A phenylalanine on a strand, flanked by hydrophobic and charged side chains, marks the site on Immunity protein 50 from Bacillaceae where this nanobody is modelled to sit. All structures and binding effects here are computed estimates, untested by experiment.

Target: MWNDYFSDDKFISMIYSNVPPLKNLRIEKIEISREGDRITIGFDLPMFPDKPPKKWLEKGYSTAFIEIDFFDIKEVNIQSNESSYRGDIEINKDNEADIFTVRIIGTVKTSIKAGVGIIQSVKGY

Starting nanobody: DVQLQASGGGSVQAGGSLRLSCVASQNPFSFILQGWYRQVPGSQRERVALIVKDYAPYAGSVEGRFTISRDNAKNSIYLQMNNLKPEDSAVYYCRAGGDEVYWGQGTQVTVSS

Folding the sequences together gives this model.
């Protein structure tokens, strides 16, 4: 599953019995910052966790939102003709080249190659 | 504005060690990313070691031989390079920044067989 490529995926693995595939997602942002050195993708996970943190239930949250940061950027392409971003996200890591490859397919088309990827945050809302 | 001063390069025999230092003109700890890149003439700069939050990703070619660290009191970032190989010869650049990115001037490392 996509989360296995991240060394910091423990929280995701704890809140889901089965980590869902990244299909038909609401994509909140694709952000390029630090003069192109950092790319953040923020999106809703496709279902609310089956083992949510207790505080999320207490706050009445119904959606899990994740931000993934990429650093050491090798390539980025973003193309969109629409103002509402939805799509599938494919995340792979080439172990030999030590490169993350990210592809977004949908109302926004994206390709990213980066040497470093990290799960920046997982939040409920 | 942050300025980075890299030092500690030099010439060593294969199997030797060097310690690179990078002193920042301002406290670099609020920055999201700090670390070291290297460049061989004719090639793009490549990642050697970074610190991102509590995560320190190393290039596969240096893992187990190089160690990145920092000293908050001295505004410094270090790269300990052990068991050096000729293919480690390059100009080493330190890098840091939050929303903006800063580079040091580089320091030459030369490893002879």
């Amino acid at each position: 599953m996509w989360n296995d490529y991240f060394s910091d995926d423990k929280f995701i693995s704890m809140i889901y019995s089965n980590v869902p595939p990244l299909k038909n997602l609401r994509i909140e942002k694709i952000e390029i910052s630090r003069e192109g050195d950092r790319i953040t993708i923020g999106f809703d996970l496709p279902m609310f966790p089956d083992k949510p943190p207790k505080k999320w239930l207490e706050k009445g949250y119904s959606t899990a939102f994740i931000e993934i940061d990429f650093f050491d950027i090798k390539e980025v392409n973003i193309q969109s003709n629409e103002s509402s971003y939805r799509g599938d996200i494919e995340i792979n890591k080439d172990n030999e080249a030590d490169i993350f490859t990210v592809r977004i397919i949908g109302t926004v088309k994206t390709s990213i190659k980066a040497g470093v990827g990290i799960i920046q945050s997982v939040k409920g809302y | 504005d942050v300025q980075l001063q890299a030092s500690g390069g030099g010439s060593v025999q294969a199997g030797g060690s060097l310690r690179l230092s990078c002193v920042a003109s301002q406290n670099p700890f609020s920055f999201i990313l700090q670390g070291w890149y290297r460049q061989v003439p004719g090639s793009q700069r490549e990642r050697v070691a970074l610190i991102v939050k509590d995560y320190a990703p190393y290039a596969g070619s240096v893992e187990g031989r190089f160690t990145i660290s920092r000293d908050n009191a001295k505004n410094s970032i270090y790269l300990q390079m052990n068991n050096l190989k000729p293919e480690d010869s390059a100009v080493y650049y330190c890098r840091a920044g939050g929303d903006e990115v800063y580079w040091g001037q580089g320091t030459q490392v030369t490893v002879s067989s």

Numbering is sequential along each chain, with no antibody scheme applied. Substitutions are always in the binder, and the starting design is the first running best.

## Variant 1: four positions

Q: The binder's Ile32 rests on target Phe71, Gly97's backbone hydrogen-bonds to target Arg34, and Tyr55 and Glu100 only graze the target. Is Ile32Leu with Tyr55Ser, Gly97Ser and Glu100Trp predicted to bind better or worse?

A: Worse. Leu32 adds target Arg34 and Arg38, and Ser97 bonds to target Asp37, while Ser55 and Trp100 remain peripheral. The binder's Arg95 and Val101 lose their original packing, but no single substitution can be blamed.

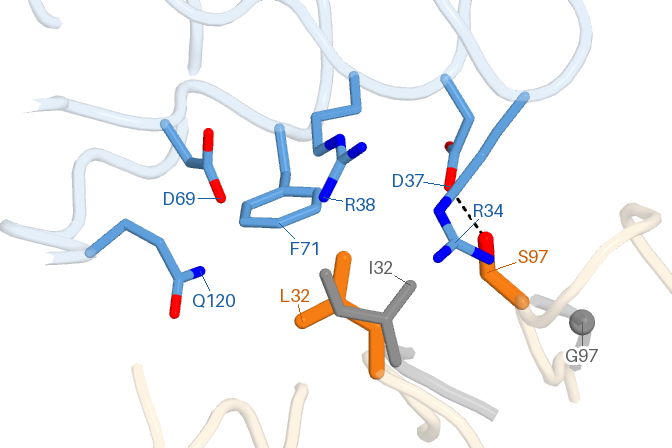
Ile32Leu and Gly97Ser near target Arg34, Asp37, Arg38 and Phe71, with old side chains gray, new ones orange and target residues blue. Throughout, dashed lines are the polar contacts of just the one model drawn; the text counts only contacts that most of the models share.

## Variant 2: position 95

Q: Arg95 in CDR3 forms a salt bridge with target Asp37, close to the like-charged target Arg34. Is Arg95Tyr a predicted gain-of-affinity substitution?

A: No, predicted affinity falls. Tyr95 hydrogen-bonds to Asp37, but neighbouring binder contacts with Arg34 disappear. The salt bridge is probably worth more than relief from repulsion.

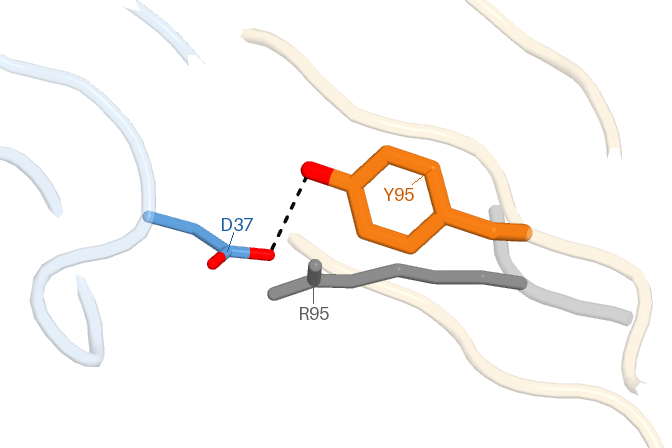
Arg95Tyr beside target Asp37.

## Variant 3: position 32

Q: Ile32 in CDR1 lies against target Phe71. In the model, does Ile32Met tighten or loosen the complex?

A: It loosens the modelled complex. Met32 keeps Phe71 and reaches target Arg38, while hydrogen bonds to target Gln120 and Arg34 are lost elsewhere. Branched isoleucine may seat the loop better than flexible methionine.

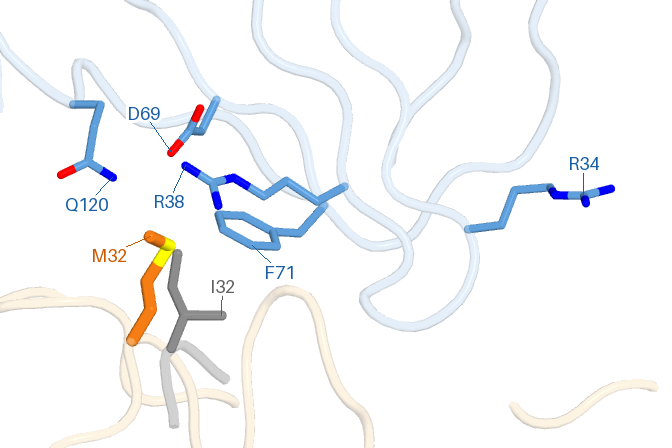
Ile32Met with target Arg34, Arg38 and Phe71.

## Variant 4: CDR2 and position 100

Q: In the binder's CDR2, Val52 contacts target Phe71 and Ile118, Lys53 lies along Ile118 and hydrogen-bonds to Gln120, and Pro57 meets Val116. Glu100 in CDR3 skims target Arg34. Are Val52Ile, Lys53Tyr, Pro57Asn and Glu100Gly together worth keeping?

A: Yes, predicted binding improves, and this becomes the running best. Ile52 spans target Phe71, Val116 and Ile118. Tyr53 leans on Phe71 and Gln120 and hydrogen-bonds to Arg38 and Asp69. Asn57 retains Val116, and Gly100 hardly participates.

The binder's framework also gains hydrogen bonds, from Tyr37 to target Asp72 and from Gly60's backbone to target Asp98. Fuller coverage of the hydrophobic patch plausibly helps, though the credit belongs to the group.

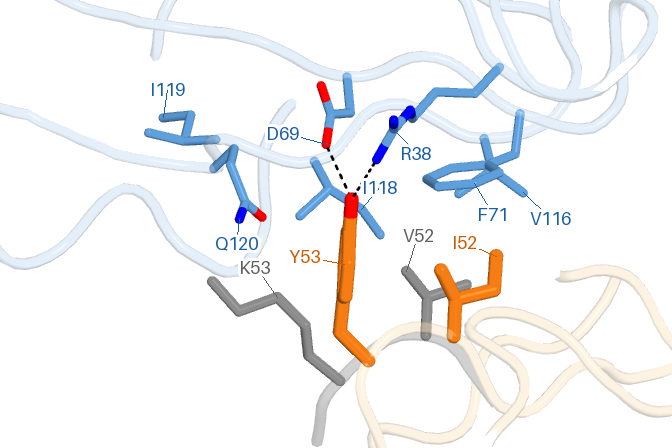
Lys53Tyr and Val52Ile among target Arg38, Asp69, Phe71, Val116, Ile118 and Gln120.

## Variant 5: position 58

Q: Tyr58 in CDR2 only brushes target Asp98. Can I order Tyr58Phe without expecting to lose binding?

A: Yes, binding is predicted to hold steady. Phe58 is equally marginal, so the hydroxyl seems dispensable. The running best keeps tyrosine.

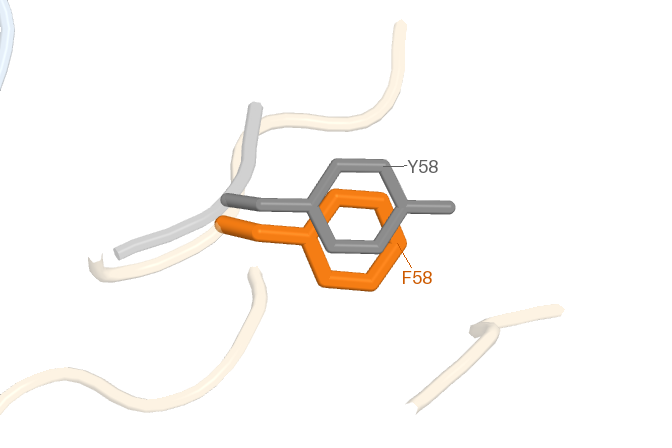
Tyr58Phe, with no target residue close enough to draw.

## Variant 6: position 53

Q: The binder's Tyr53 bonds to target Arg38 and Asp69 and contacts Phe71 and Gln120. Should I expect Tyr53His to bind better or worse than the running best?

A: Worse; predicted binding drops. His53 retains only a faint contact with Gln120. Its smaller ring probably cannot cover Phe71 or reach the charged pair.

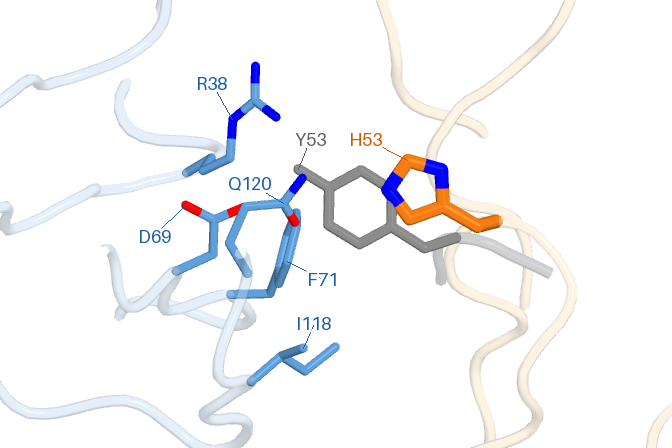
Tyr53His with target Arg38, Asp69, Phe71 and Gln120.

## Variant 7: position 57

Q: Asn57 in CDR2 sits against target Val116. Does Asn57Ile bring a computed gain in affinity?

A: No, it reduces computed affinity. Ile57 touches both target Val116 and Ile118, a seemingly good hydrophobic match, so the contacts do not explain the loss.

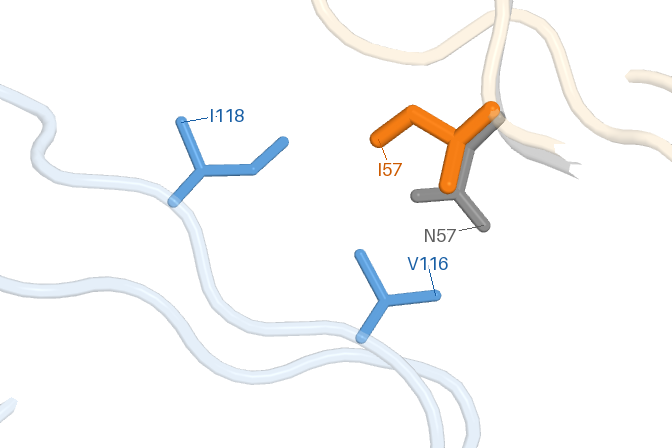
Asn57Ile beside target Val116 and Ile118.

## Variant 8: position 101

Q: In the running best, Val101 of CDR3 rests on target Asp37. Does Val101Pro tighten or loosen the modelled complex?

A: Neither; it fares about the same, and valine stays. Pro101 has no lasting target contact, but the binder's Ile32 and Leu33 pick up target Glu35 and Gly36, perhaps compensating.

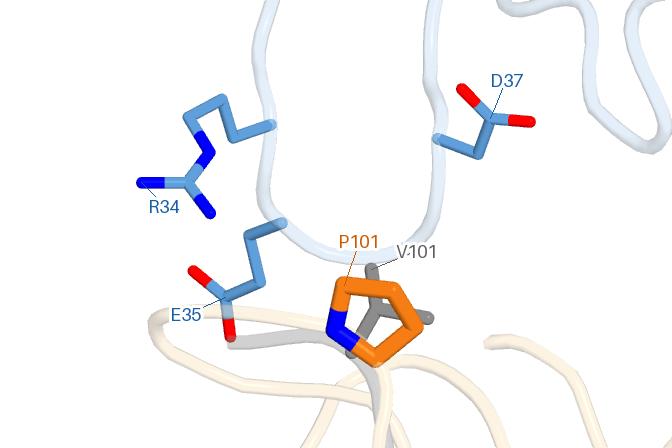
Val101Pro near target Arg34, Glu35 and Asp37.

## Variant 9: position 53

Q: The binder's Tyr53 offers its ring to target Phe71 and Gln120 and its hydroxyl to Arg38 and Asp69. Would Tyr53Phe be worth keeping?

A: No, predicted binding declines. Phe53 preserves the ring contacts but loses the hydrogen bonds. Only the hydroxyl differs, which suggests that it matters in its own right.

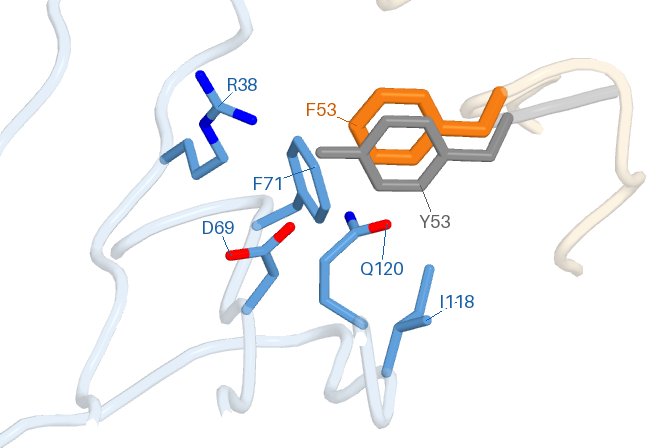
Tyr53Phe with target Arg38, Asp69, Phe71 and Gln120.

## Variant 10: position 59

Q: Ala59 in CDR2 lies at the edge of contact with target Asp98. Can I order Ala59Leu without a predicted loss of binding?

A: No, binding is expected to drop. Leu59 presses against Asp98, and a greasy side chain may crowd this carboxylate or shield it from water.

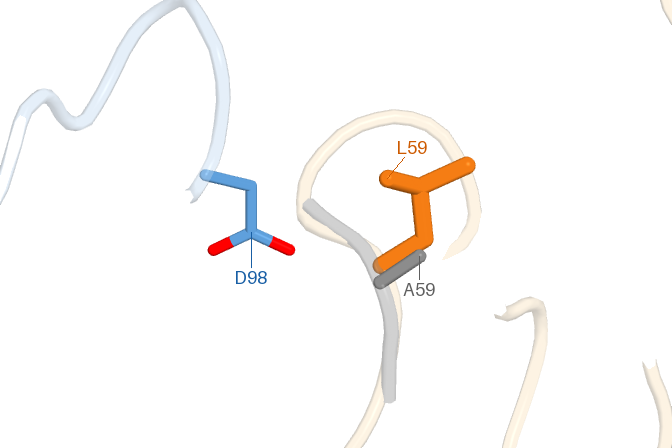
Ala59Leu beside target Asp98.

## Variant 11: position 59 and CDR3

Q: The binder's Ala59 grazes target Asp98, Arg95 and Val101 engage target Asp37, and Gly98's backbone bonds to target Arg34. Is Ala59Asn with Arg95Lys, Gly98Asp and Val101Lys better or worse in the model?

A: Worse; modelled binding drops. Lys95 loses the salt bridge despite keeping its charge, Asp98 of the binder loses the backbone bond, and Lys101 approaches positive Arg34. Asn59 stays marginal. Any of these could contribute.

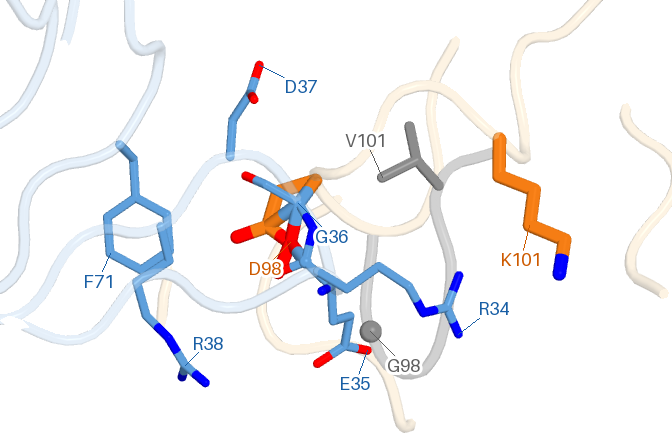
Gly98Asp and Val101Lys near target Arg34, Glu35, Asp37 and Arg38, with the old binder laid onto the new pose.

## Variant 12: position 59

Q: The binder's Ala59 makes only glancing contact with target Asp98. Is Ala59Tyr predicted to raise affinity?

A: No, predicted affinity falls sharply, and the binder can no longer be placed reliably on the target. There are no trustworthy contacts to read, but together with the leucine result this suggests little room for bulk.

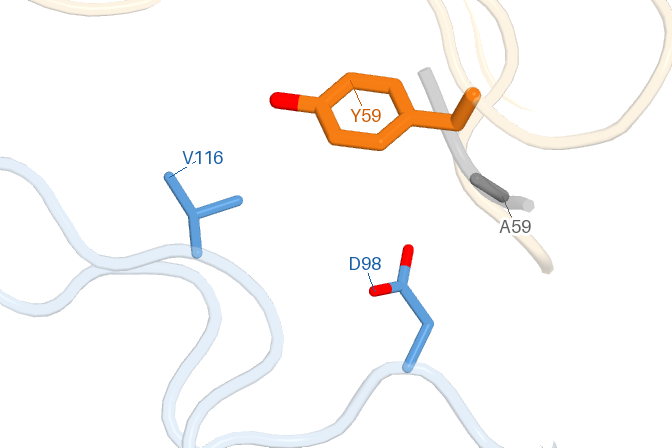
Ala59Tyr near target Asp98 and Val116.

## Variant 13: position 97

Q: Gly97 in CDR3 has no consistent target contact in the running best. In the model, does Gly97Ser tighten or loosen the complex?

A: It tightens the modelled complex and becomes the running best. Ser97 hydrogen-bonds to target Asp37 and, through the backbone, to Arg34. A small hydroxyl likely suits this charged edge and may steady the loop. Variant 1 also carried it, so a losing combination can contain a substitution that helps in another setting.

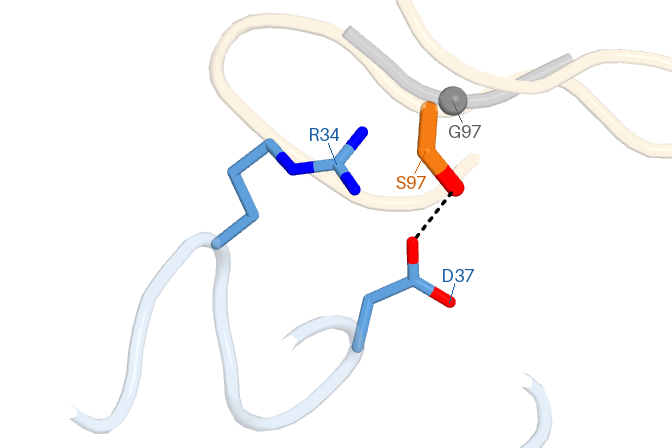
Gly97Ser with target Arg34 and Asp37.

## Variant 14: position 98

Q: The binder's Gly98 now just skims target Arg34. Would Gly98His be worth keeping?

A: Not especially; predicted binding hardly changes, and glycine stays. His98 also remains at the fringe, while neighbouring Ser97 trades one kind of hydrogen bond to Arg34 for another.

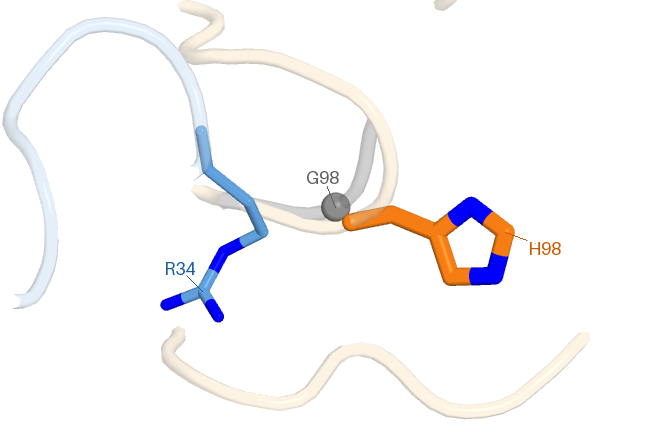
Gly98His beside target Arg34.

## Variant 15: position 55

Q: Tyr55 in CDR2 has no persistent contact with the target. Can I order Tyr55Leu and expect to retain binding?

A: Yes, binding is predicted to stay level. Leu55 is likewise out of contact, which probably explains the indifference. Tyrosine is retained.

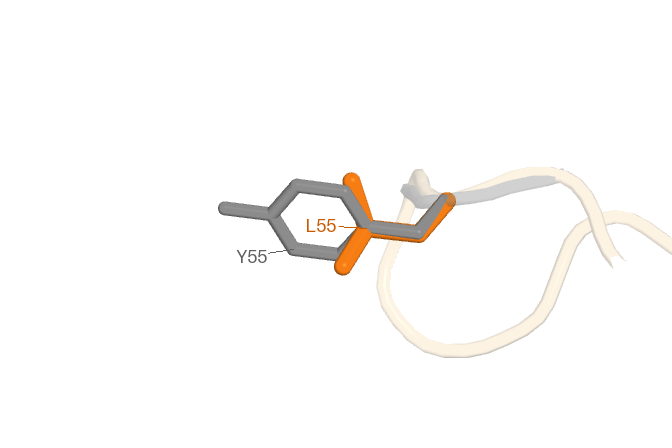
Tyr55Leu, with no target residue near enough to show.

## Variant 16: position 32 and CDR3

Q: The binder's Ile32 contacts target Arg34 and Phe71, Ser97 bonds to Arg34 and Asp37, Gly98 brushes Arg34, and Val101 engages Glu35 and Asp37. Is Ile32Leu with Ser97Arg, Gly98Tyr and Val101Ile predicted to bind better or worse?

A: Far worse. Arg97 gains a salt bridge to target Glu35, but Leu32 leaves Phe71, Tyr98 finds no steady partner and Ile101 scarcely reaches Asp37. Added bulk may displace the loops, though no substitution is isolated.

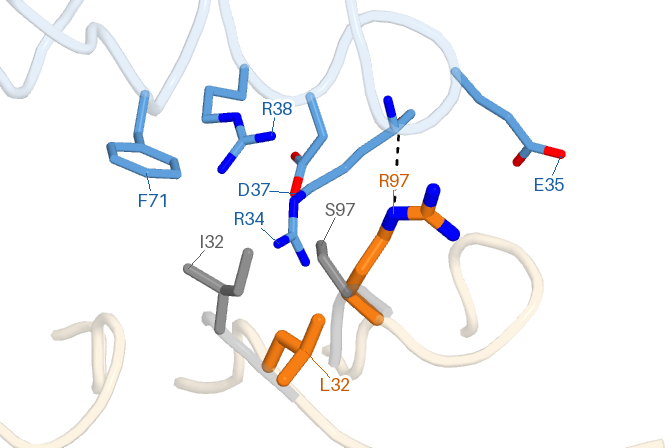
Ser97Arg and Ile32Leu with target Arg34, Glu35, Asp37 and Phe71.

## The resulting design

Variant 13 is the overall best, carrying Val52Ile, Lys53Tyr, Pro57Asn, Gly97Ser and Glu100Gly. It is predicted to bind far better than the start, with moderate confidence in the modelled interface.

Final nanobody: DVQLQASGGGSVQAGGSLRLSCVASQNPFSFILQGWYRQVPGSQRERVALIIYDYANYAGSVEGRFTISRDNAKNSIYLQMNNLKPEDSAVYYCRASGDGVYWGQGTQVTVSS

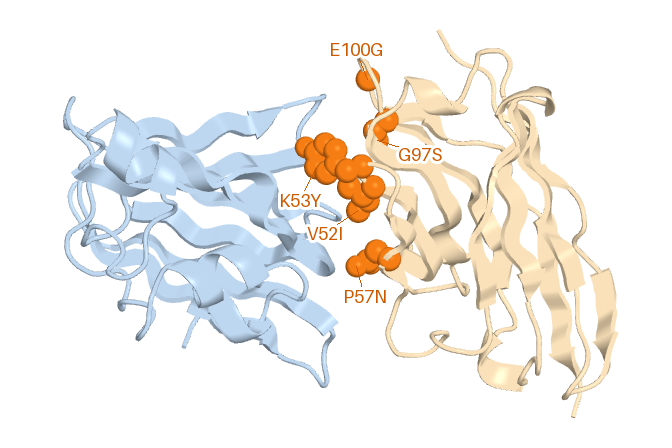
The final complex, with the target pale blue, the binder pale orange and side chains that differ from the start as orange spheres.

## What this target wants

The predictions favor hydrophobic cover for target Phe71, Val116 and Ile118, supplied by the binder's Ile32, Leu33 and Ile52. At binder position 53 they favor tyrosine, whose ring meets Phe71 while its hydroxyl reaches target Arg38 and Asp69.

Around this core they favor well-placed polar partners: binder Arg95 and a small Ser97 for target Asp37. Framework Tyr37 and Arg47 hold target Asp72, with Arg47 also bridging to target Asp98, although neither binder position was varied.

Binder positions 55, 58, 98 and 101 tolerate the single substitutions tried, without predicted gain. The models disfavor bulk at 59, isoleucine at 57, methionine at 32, replacing Tyr53 or Arg95, and enlarging several CDR3 residues alongside Ile32Leu.